# Mutations in a nanobody designed against NrdR

The target was the bacterial transcriptional repressor NrdR.

Target sequence: MRCPFCMNPDSQVKDSRPTEDGSAIRRRRQCPACAARFTTFERVQLRELQIVKKSGDKQPFDREKLASSISIACRKRPVSEDKIERLVSGIQRQLEASGKGEISAEDLGELVMEGLHALDEVAYVRFASVYREFREARDFEKLVTGMPGGEEEDPGPEPKDTLF

Starting nanobody, numbered sequentially along its chain: DVQLVESGGGSVQAGGSLRLSCAASGRILDAMLLAWFRQAPGKEREFVVAILDFLGMTSYADSVKGRFTISVDNAKDTVYLQMNSLKPEDTAVYYCAAIGVPADTDRKLVYWGLGTQVTVSS

In silico complex, binder last:
Amino acid sequence: MRCPFCMNPDSQVKDSRPTEDGSAIRRRRQCPACAARFTTFERVQLRELQIVKKSGDKQPFDREKLASSISIACRKRPVSEDKIERLVSGIQRQLEASGKGEISAEDLGELVMEGLHALDEVAYVRFASVYREFREARDFEKLVTGMPGGEEEDPGPEPKDTLF
Amino acid sequence: DVQLVESGGGSVQAGGSLRLSCAASGRILDAMLLAWFRQAPGKEREFVVAILDFLGMTSYADSVKGRFTISVDNAKDTVYLQMNSLKPEDTAVYYCAAIGVPADTDRKLVYWGLGTQVTVSS
Repeated sequence: MRCPFCMNPDSQVKDSRPTEDGSAIRRRRQCPACAARFTTFERVQLRELQIVKKSGDKQPFDREKLASSISIACRKRPVSEDKIERLVSGIQRQLEASGKGEISAEDLGELVMEGLHALDEVAYVRFASVYREFREARDFEKLVTGMPGGEEEDPGPEPKDTLF
Repeated sequence: DVQLVESGGGSVQAGGSLRLSCAASGRILDAMLLAWFRQAPGKEREFVVAILDFLGMTSYADSVKGRFTISVDNAKDTVYLQMNSLKPEDTAVYYCAAIGVPADTDRKLVYWGLGTQVTVSS
């Protein structure tokens, strides 16, 4: 596999393990040229899965985007990578088993809410604070003004926020 | 941390189109919500559009529905705003925003771009 850092084509597998639920193979890799370490996952892909928007338009289900958003909600929580992976795989399996390979955006959001709630209460609250604004079509100005944040400037490069 | 830089602003006649870009210097996937806001001279900042990309959910302000389209290119860490059928009332500085949640507090981190000027003449 090509190294994502130096583009050397010959990254080596150093460790391979099934994920805890057995749905994928996790591989730890190292580039022999730049010594970079990275992780890849090998998964079954049975068919293209779709998210159905409220408009009726379809968007491909993107496992990586979903996993990343769950990981953000779980940042600095006592939630292992394997538990996050298991939640994402469970959602994907439900979608694959549905017969159509389609899920509404709202139903997907509810599955994520249920999974996060079982996984970690703080992660659930974080996700819910954003998701419910979309669900309820609420005033989005509150998302940028209704929480304490941005009042403490990063002592490094200043954010390019002009609202102070 | 994420730094945001907008581009694609400029002057256009009413009925014209512009496409704004917002390039992230960090990982755009670290944001839960991506949005565009705008501020006209002498007015309060107003919401334009938001996207929860991993669910494919979007919400547009009524004033731009049917004319504006948000999209995300994760491979380029870039958010786009396609603006069609532009009106003089769309004249403003447009800001992209990335909204996350800090892990050790309930507060949200909001990263704003520098803004890009859009001017629509009649």

All structures and outcomes described here were predicted by computation, and none was measured in an experiment.

1. The first variant carried K108R in the binder's CDR3 loop, where the lysine lay against target L143 and M147. The mutation was predicted to be harmless but no improvement, so the starting design was retained. In a shifted pose, the arginine formed a salt bridge with target E133 and a hydrogen bond to the backbone of S129. These polar gains may only have offset the nonpolar contacts given up.

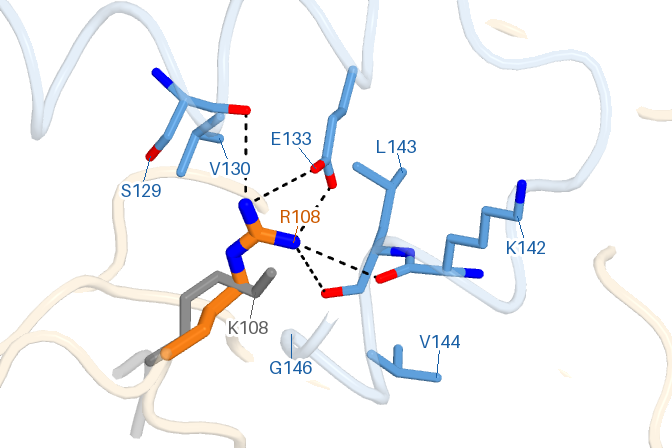
K108R with target S129, E133, L143 and G146, showing the old side chain in gray, the new one in orange and target residues in blue. Throughout, dashed lines are the polar contacts of just the one model drawn; the description keeps to bonds found in a majority of the models.

2. M57W replaced a CDR2 methionine that touched target A105, Y131 and F134. It was predicted to diminish binding and was dropped. The tryptophan also reached target E106 and R135, but the pose moved, separating binder R45 from target E141 and binder D53 from target Q59. Accommodating the large ring probably cost more than it returned.

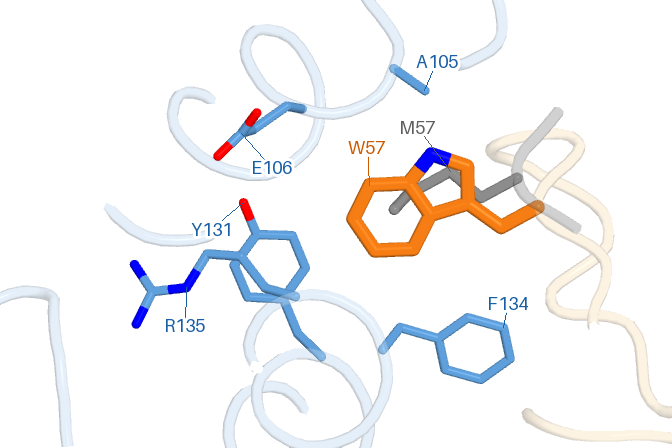
M57W among target A105, E106, Y131, F134 and R135.

3. Also in CDR2, L55Y altered a leucine nestled against target L108, G109 and Y131. This was expected to hurt, and leucine stayed. The tyrosine turned toward target I51, K65 and L66, while binder F54 took over part of the leucine's site and binder D53 lost its bonds to target Q59 and K65. The rearrangement suggested that the site could not comfortably hold the larger ring.

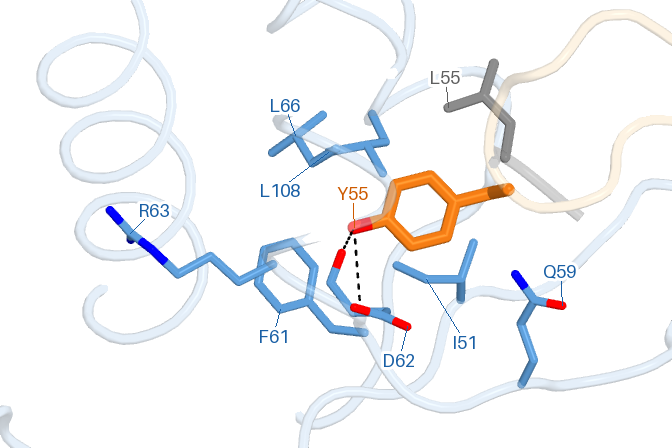
L55Y with target I51, Q59, D62, L66 and L108.

4. G56S added a side chain to a CDR2 glycine that only grazed target K53 and Q59. Predicted binding was essentially unchanged, and the mutation was not adopted. The serine made a hydrogen bond to target Q59 while binder D53 lost its own, apparently an even exchange.

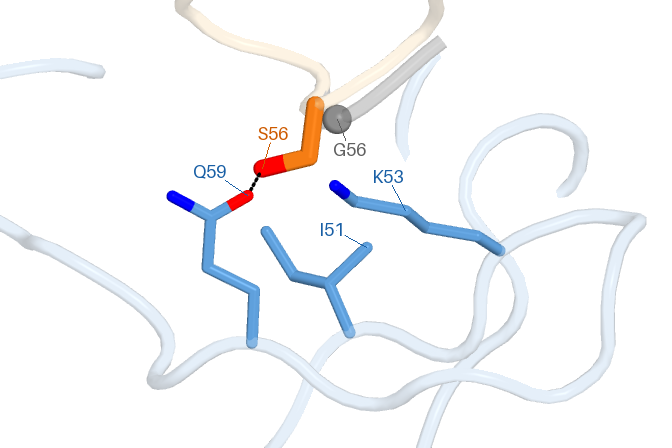
G56S beside target I51, K53 and Q59.

5. L52F enlarged a CDR2 leucine resting on target F134. The change was predicted to be harmless, without earning a place in the design. The new ring touched target F127, V130 and Y131 as well as F134, although binder S59 lost contact with that phenylalanine. The hydrophobic patch seemed to accept either side chain.

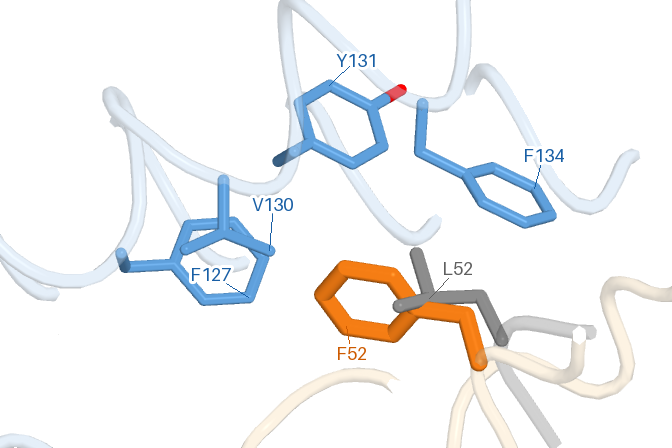
L52F against target F127, V130, Y131 and F134.

6. This variant combined A50W in CDR2 with I99L in CDR3. The alanine had touched target F134 and F140, and the isoleucine target V144. The pair was predicted to be harmful and was discarded. The tryptophan found no new partners, the leucine moved to target F140, and in the altered pose binder M57 and S59 lost aromatic contacts. Crowding was a plausible cause, but neither mutation was tested alone.

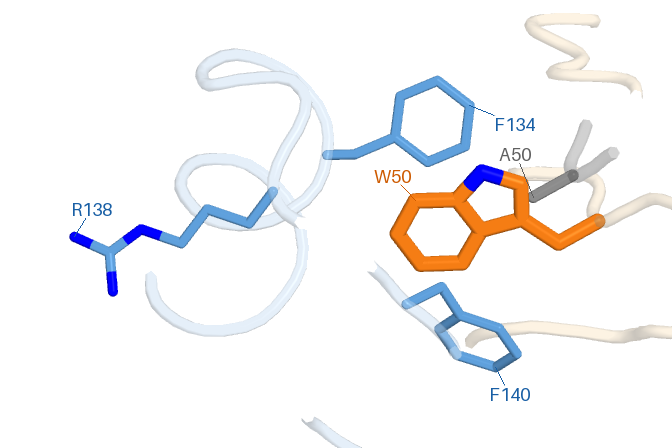
A50W near target F134, R138 and F140.

7. F54L removed a CDR2 ring seated among target K65, L66, S69 and F127. Weaker binding was predicted, so phenylalanine remained. The binder repositioned, with the leucine keeping target S69 and F127 but trading K65 and L66 for I70 and V112. New hydrogen bonds to target S69 did not compensate, perhaps because the broad ring had seated the loop better.

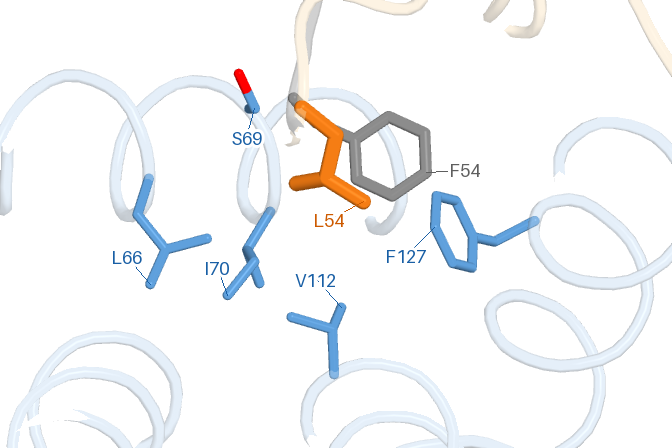
F54L with target L66, S69, I70, V112 and F127, the old binder superimposed on the new pose.

8. A31I in CDR1 came together with K108L in CDR3. The alanine had brushed target I72, and the lysine had lain along target L143 and M147. The combination was expected to help and became the best design so far. Binder I31 still made little contact, whereas the leucine met target R126, M147 and F164, and a change of pose brought binder V101 onto target I72 and R75. Removing a positive charge near target R126 may have contributed, although the two mutations were not separated.

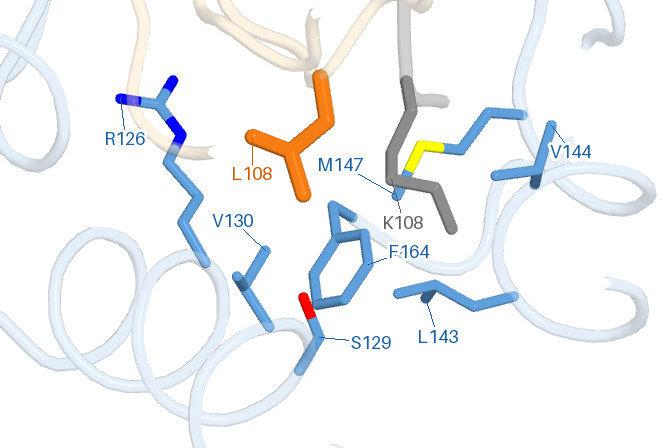
K108L with target R126, L143, M147 and F164.

9. D53N and I99V were made together on this new background. The CDR2 aspartate had formed a salt bridge with target K65 and a backbone hydrogen bond to Q59, while the isoleucine now touched target M147. The variant was predicted to diminish binding and was set aside. Both new residues were left almost out of contact. The lost charge, the shorter hydrophobic side chain or both could have been responsible.

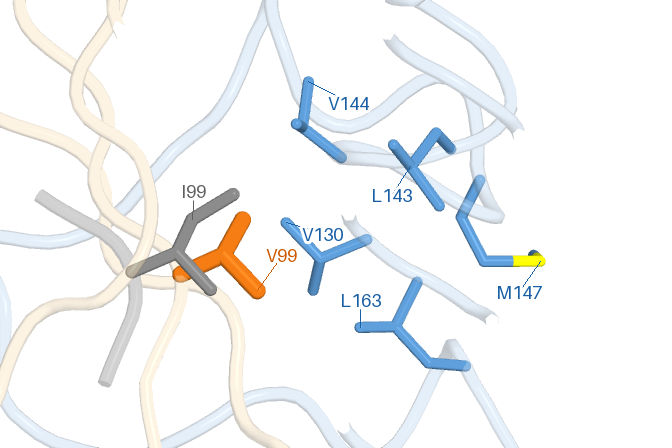
I99V near target V130, V144 and M147.

10. L109V shortened a CDR3 leucine lying on target P148 and G150. It was expected to make little difference, and leucine was kept. The valine held on to target P148, while binder R45, V110 and W112 formed new contacts around target G149 and G150 as others there lapsed. This glycine-rich target loop could probably settle in several comparable ways.

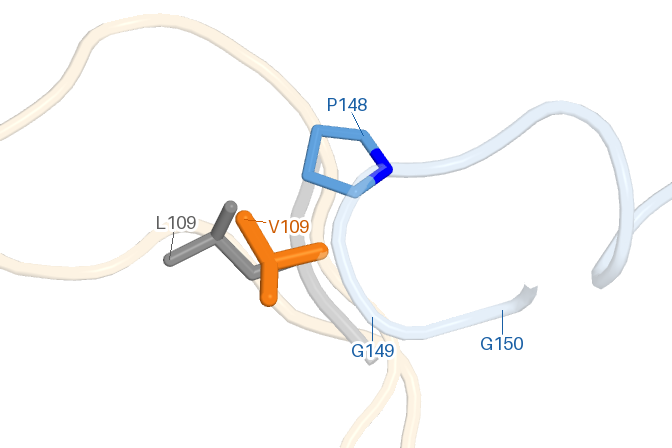
L109V alongside target P148, G149 and G150.

11. L55F returned to the CDR2 leucine that sat against target L108, G109 and Y131. The prediction was that it would hurt, and it was not retained. The phenylalanine exchanged target Y131 for V112 and F127, and binder L109 came away from target P148 and G150. Taken with L55Y, this suggested that the site preferred a compact aliphatic side chain to a ring, with or without a hydroxyl.

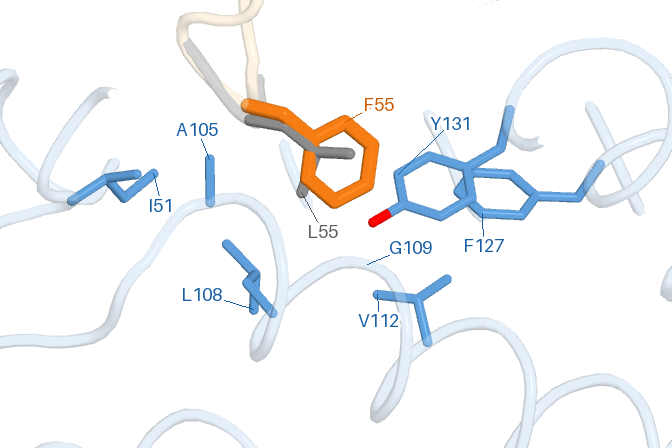
L55F among target L108, G109, V112, F127 and Y131.

12. L108W replaced the binder leucine that contacted target R126, M147 and F164. It was predicted to boost binding and was carried forward. The tryptophan lay against target R126, V130 and M147, with hydrogen bonds to S129 and the backbone of R126. An indole offers both a broad nonpolar face and a polar NH, which likely suited this mixed surface.

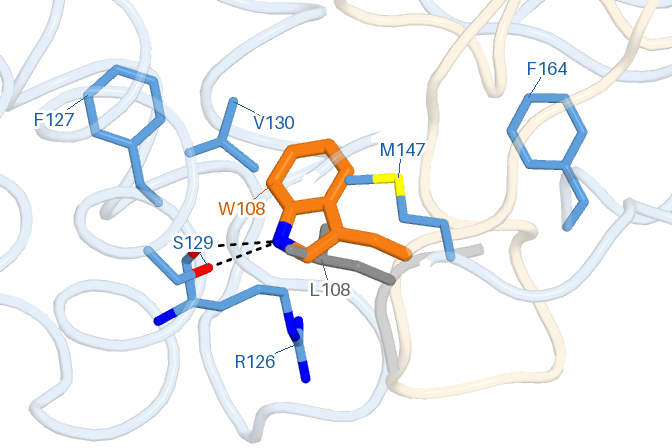
L108W with target R126, S129, V130 and M147.

13. A103P was paired with the reversion W108L, both in CDR3. The alanine had touched target R75, and the tryptophan target R126, S129, V130 and M147. Together they were predicted to be harmful, and neither was kept. The proline made only glancing contact, and the leucine lacked the tryptophan's hydrogen bonds. The previous variant implicated the reversion, leaving the proline's own effect unknown.

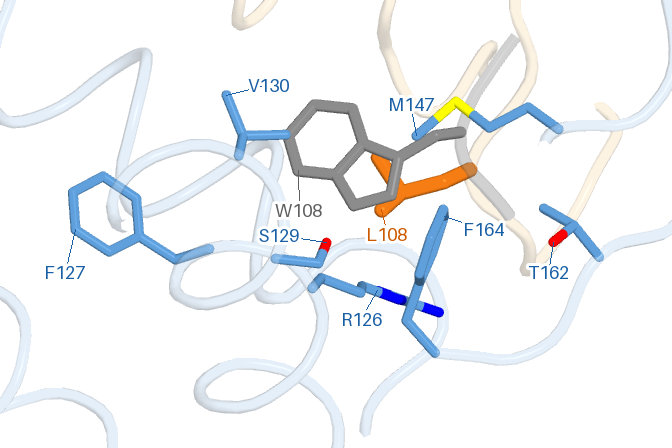
W108L with target R126, S129, M147 and F164.

14. M32L changed a CDR1 methionine lodged among target S69, I72 and F127. This mutation was expected to hurt, so methionine stayed. The leucine touched the same residues, and the contacts did not explain the result.

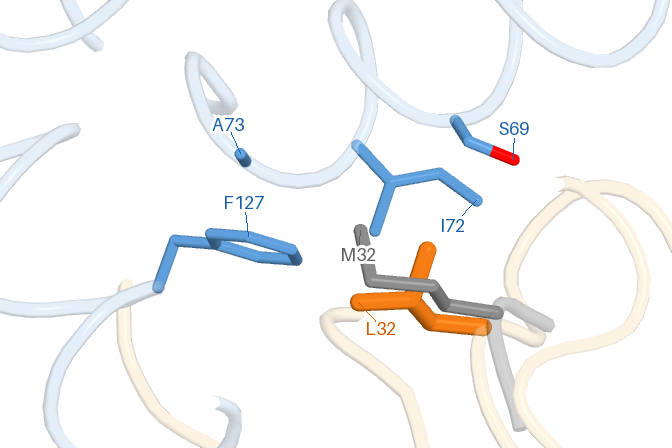
M32L among target S69, I72, A73 and F127.

15. L29D introduced a charge in CDR1, where the leucine had touched target F5 and made a backbone hydrogen bond to R75. It was predicted to be helpful and joined the best design so far. The aspartate only skimmed target I72 and R75, and binder N74 lost a hydrogen bond to target K65, so direct contacts did not account for the gain. Longer-range attraction to the target's basic R75 and K76 was one possibility.

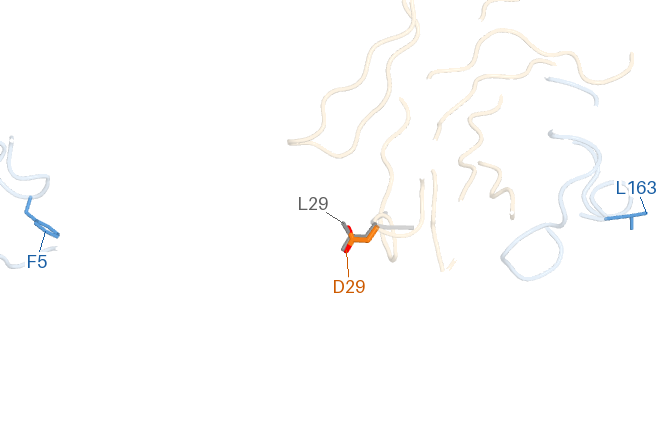
L29D with target F5 and L163.

16. I99Y put an aromatic ring in place of the CDR3 isoleucine touching target M147. Binding was predicted to diminish, and the variant was dropped. The pose shifted, the tyrosine scarcely reached target L143, and both it and binder V110 were out of contact with target M147. The ring was probably a poor fit for the space that isoleucine had filled.

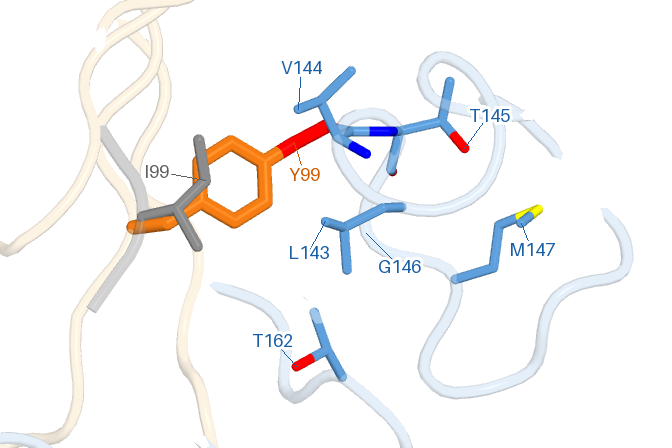
I99Y near target L143, V144 and M147.

17. D30M replaced the CDR1 aspartate that formed a salt bridge with target R75. The mutation was predicted to be harmful and was not adopted. The methionine lay only loosely near target I72 and R75. With no contacts changing elsewhere, the lost charge pair was the likeliest cause.

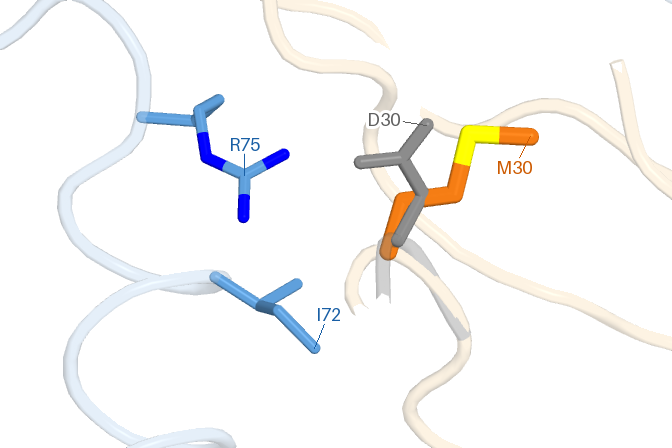
D30M beside target I72 and R75.

18. F54L was combined with R107D in CDR3. The phenylalanine had contacted target K65, L66, S69 and F127, and the arginine target P148. This variant was expected to hurt severely and was rejected. The leucine no longer reached target F127, the aspartate largely withdrew from target P148, and binder W108 lost its hydrogen bond to the backbone of target R126. F54L had been unfavorable alone in the starting design, but its share of this larger loss could not be determined.

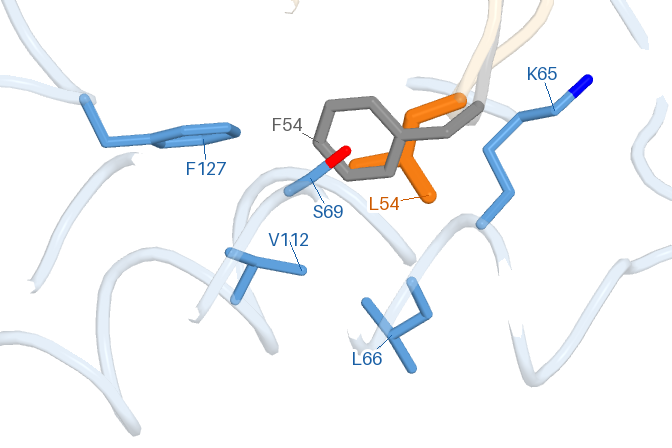
F54L with target K65, L66, S69 and F127.

The best design overall was variant 15, which differed from the start by L29D, A31I and K108W, the last reached by way of leucine. It was predicted to bind far better than the starting nanobody.

Final sequence: DVQLVESGGGSVQAGGSLRLSCAASGRIDDIMLLAWFRQAPGKEREFVVAILDFLGMTSYADSVKGRFTISVDNAKDTVYLQMNSLKPEDTAVYYCAAIGVPADTDRWLVYWGLGTQVTVSS

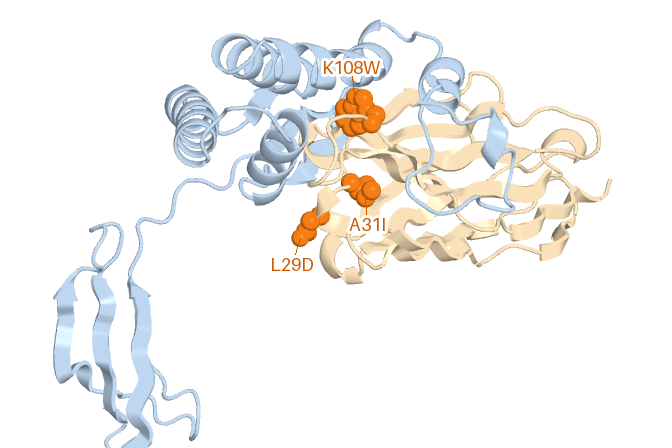
The final complex, with the target in pale blue, the binder in pale orange and the side chains that differ from the start as orange spheres.

Against this target, the predictions favored closely fitted hydrophobic side chains over the helical surface bearing F127, V130, Y131, F134 and F140. The binder's CDR2 covered much of it, with an aromatic ring preferred at 54, leucine at 55 and flexible methionine at 57, supported by methionine at 32 in CDR1. Binder framework residues F37, F47 and W112 extended the contact across target F140, E141 and V144. In CDR3, the favored choices were tryptophan at 108, combining packing with hydrogen bonds at target R126 and S129, and isoleucine at 99 against target M147. Near target R75, aspartates were preferred at binder positions 29 and 30.

The predictions argued against aromatic rings at binder positions 55, 57 and 99, leucine at 32 or 54, and loss of the charge at 30. They also supported keeping binder A50 small and D53 acidic, although that evidence came only from paired mutations. Binder positions 52, 56 and 109 tolerated the changes tried. Extra contacts at one position were no guarantee of better predicted binding, especially when they came with losses elsewhere in the interface.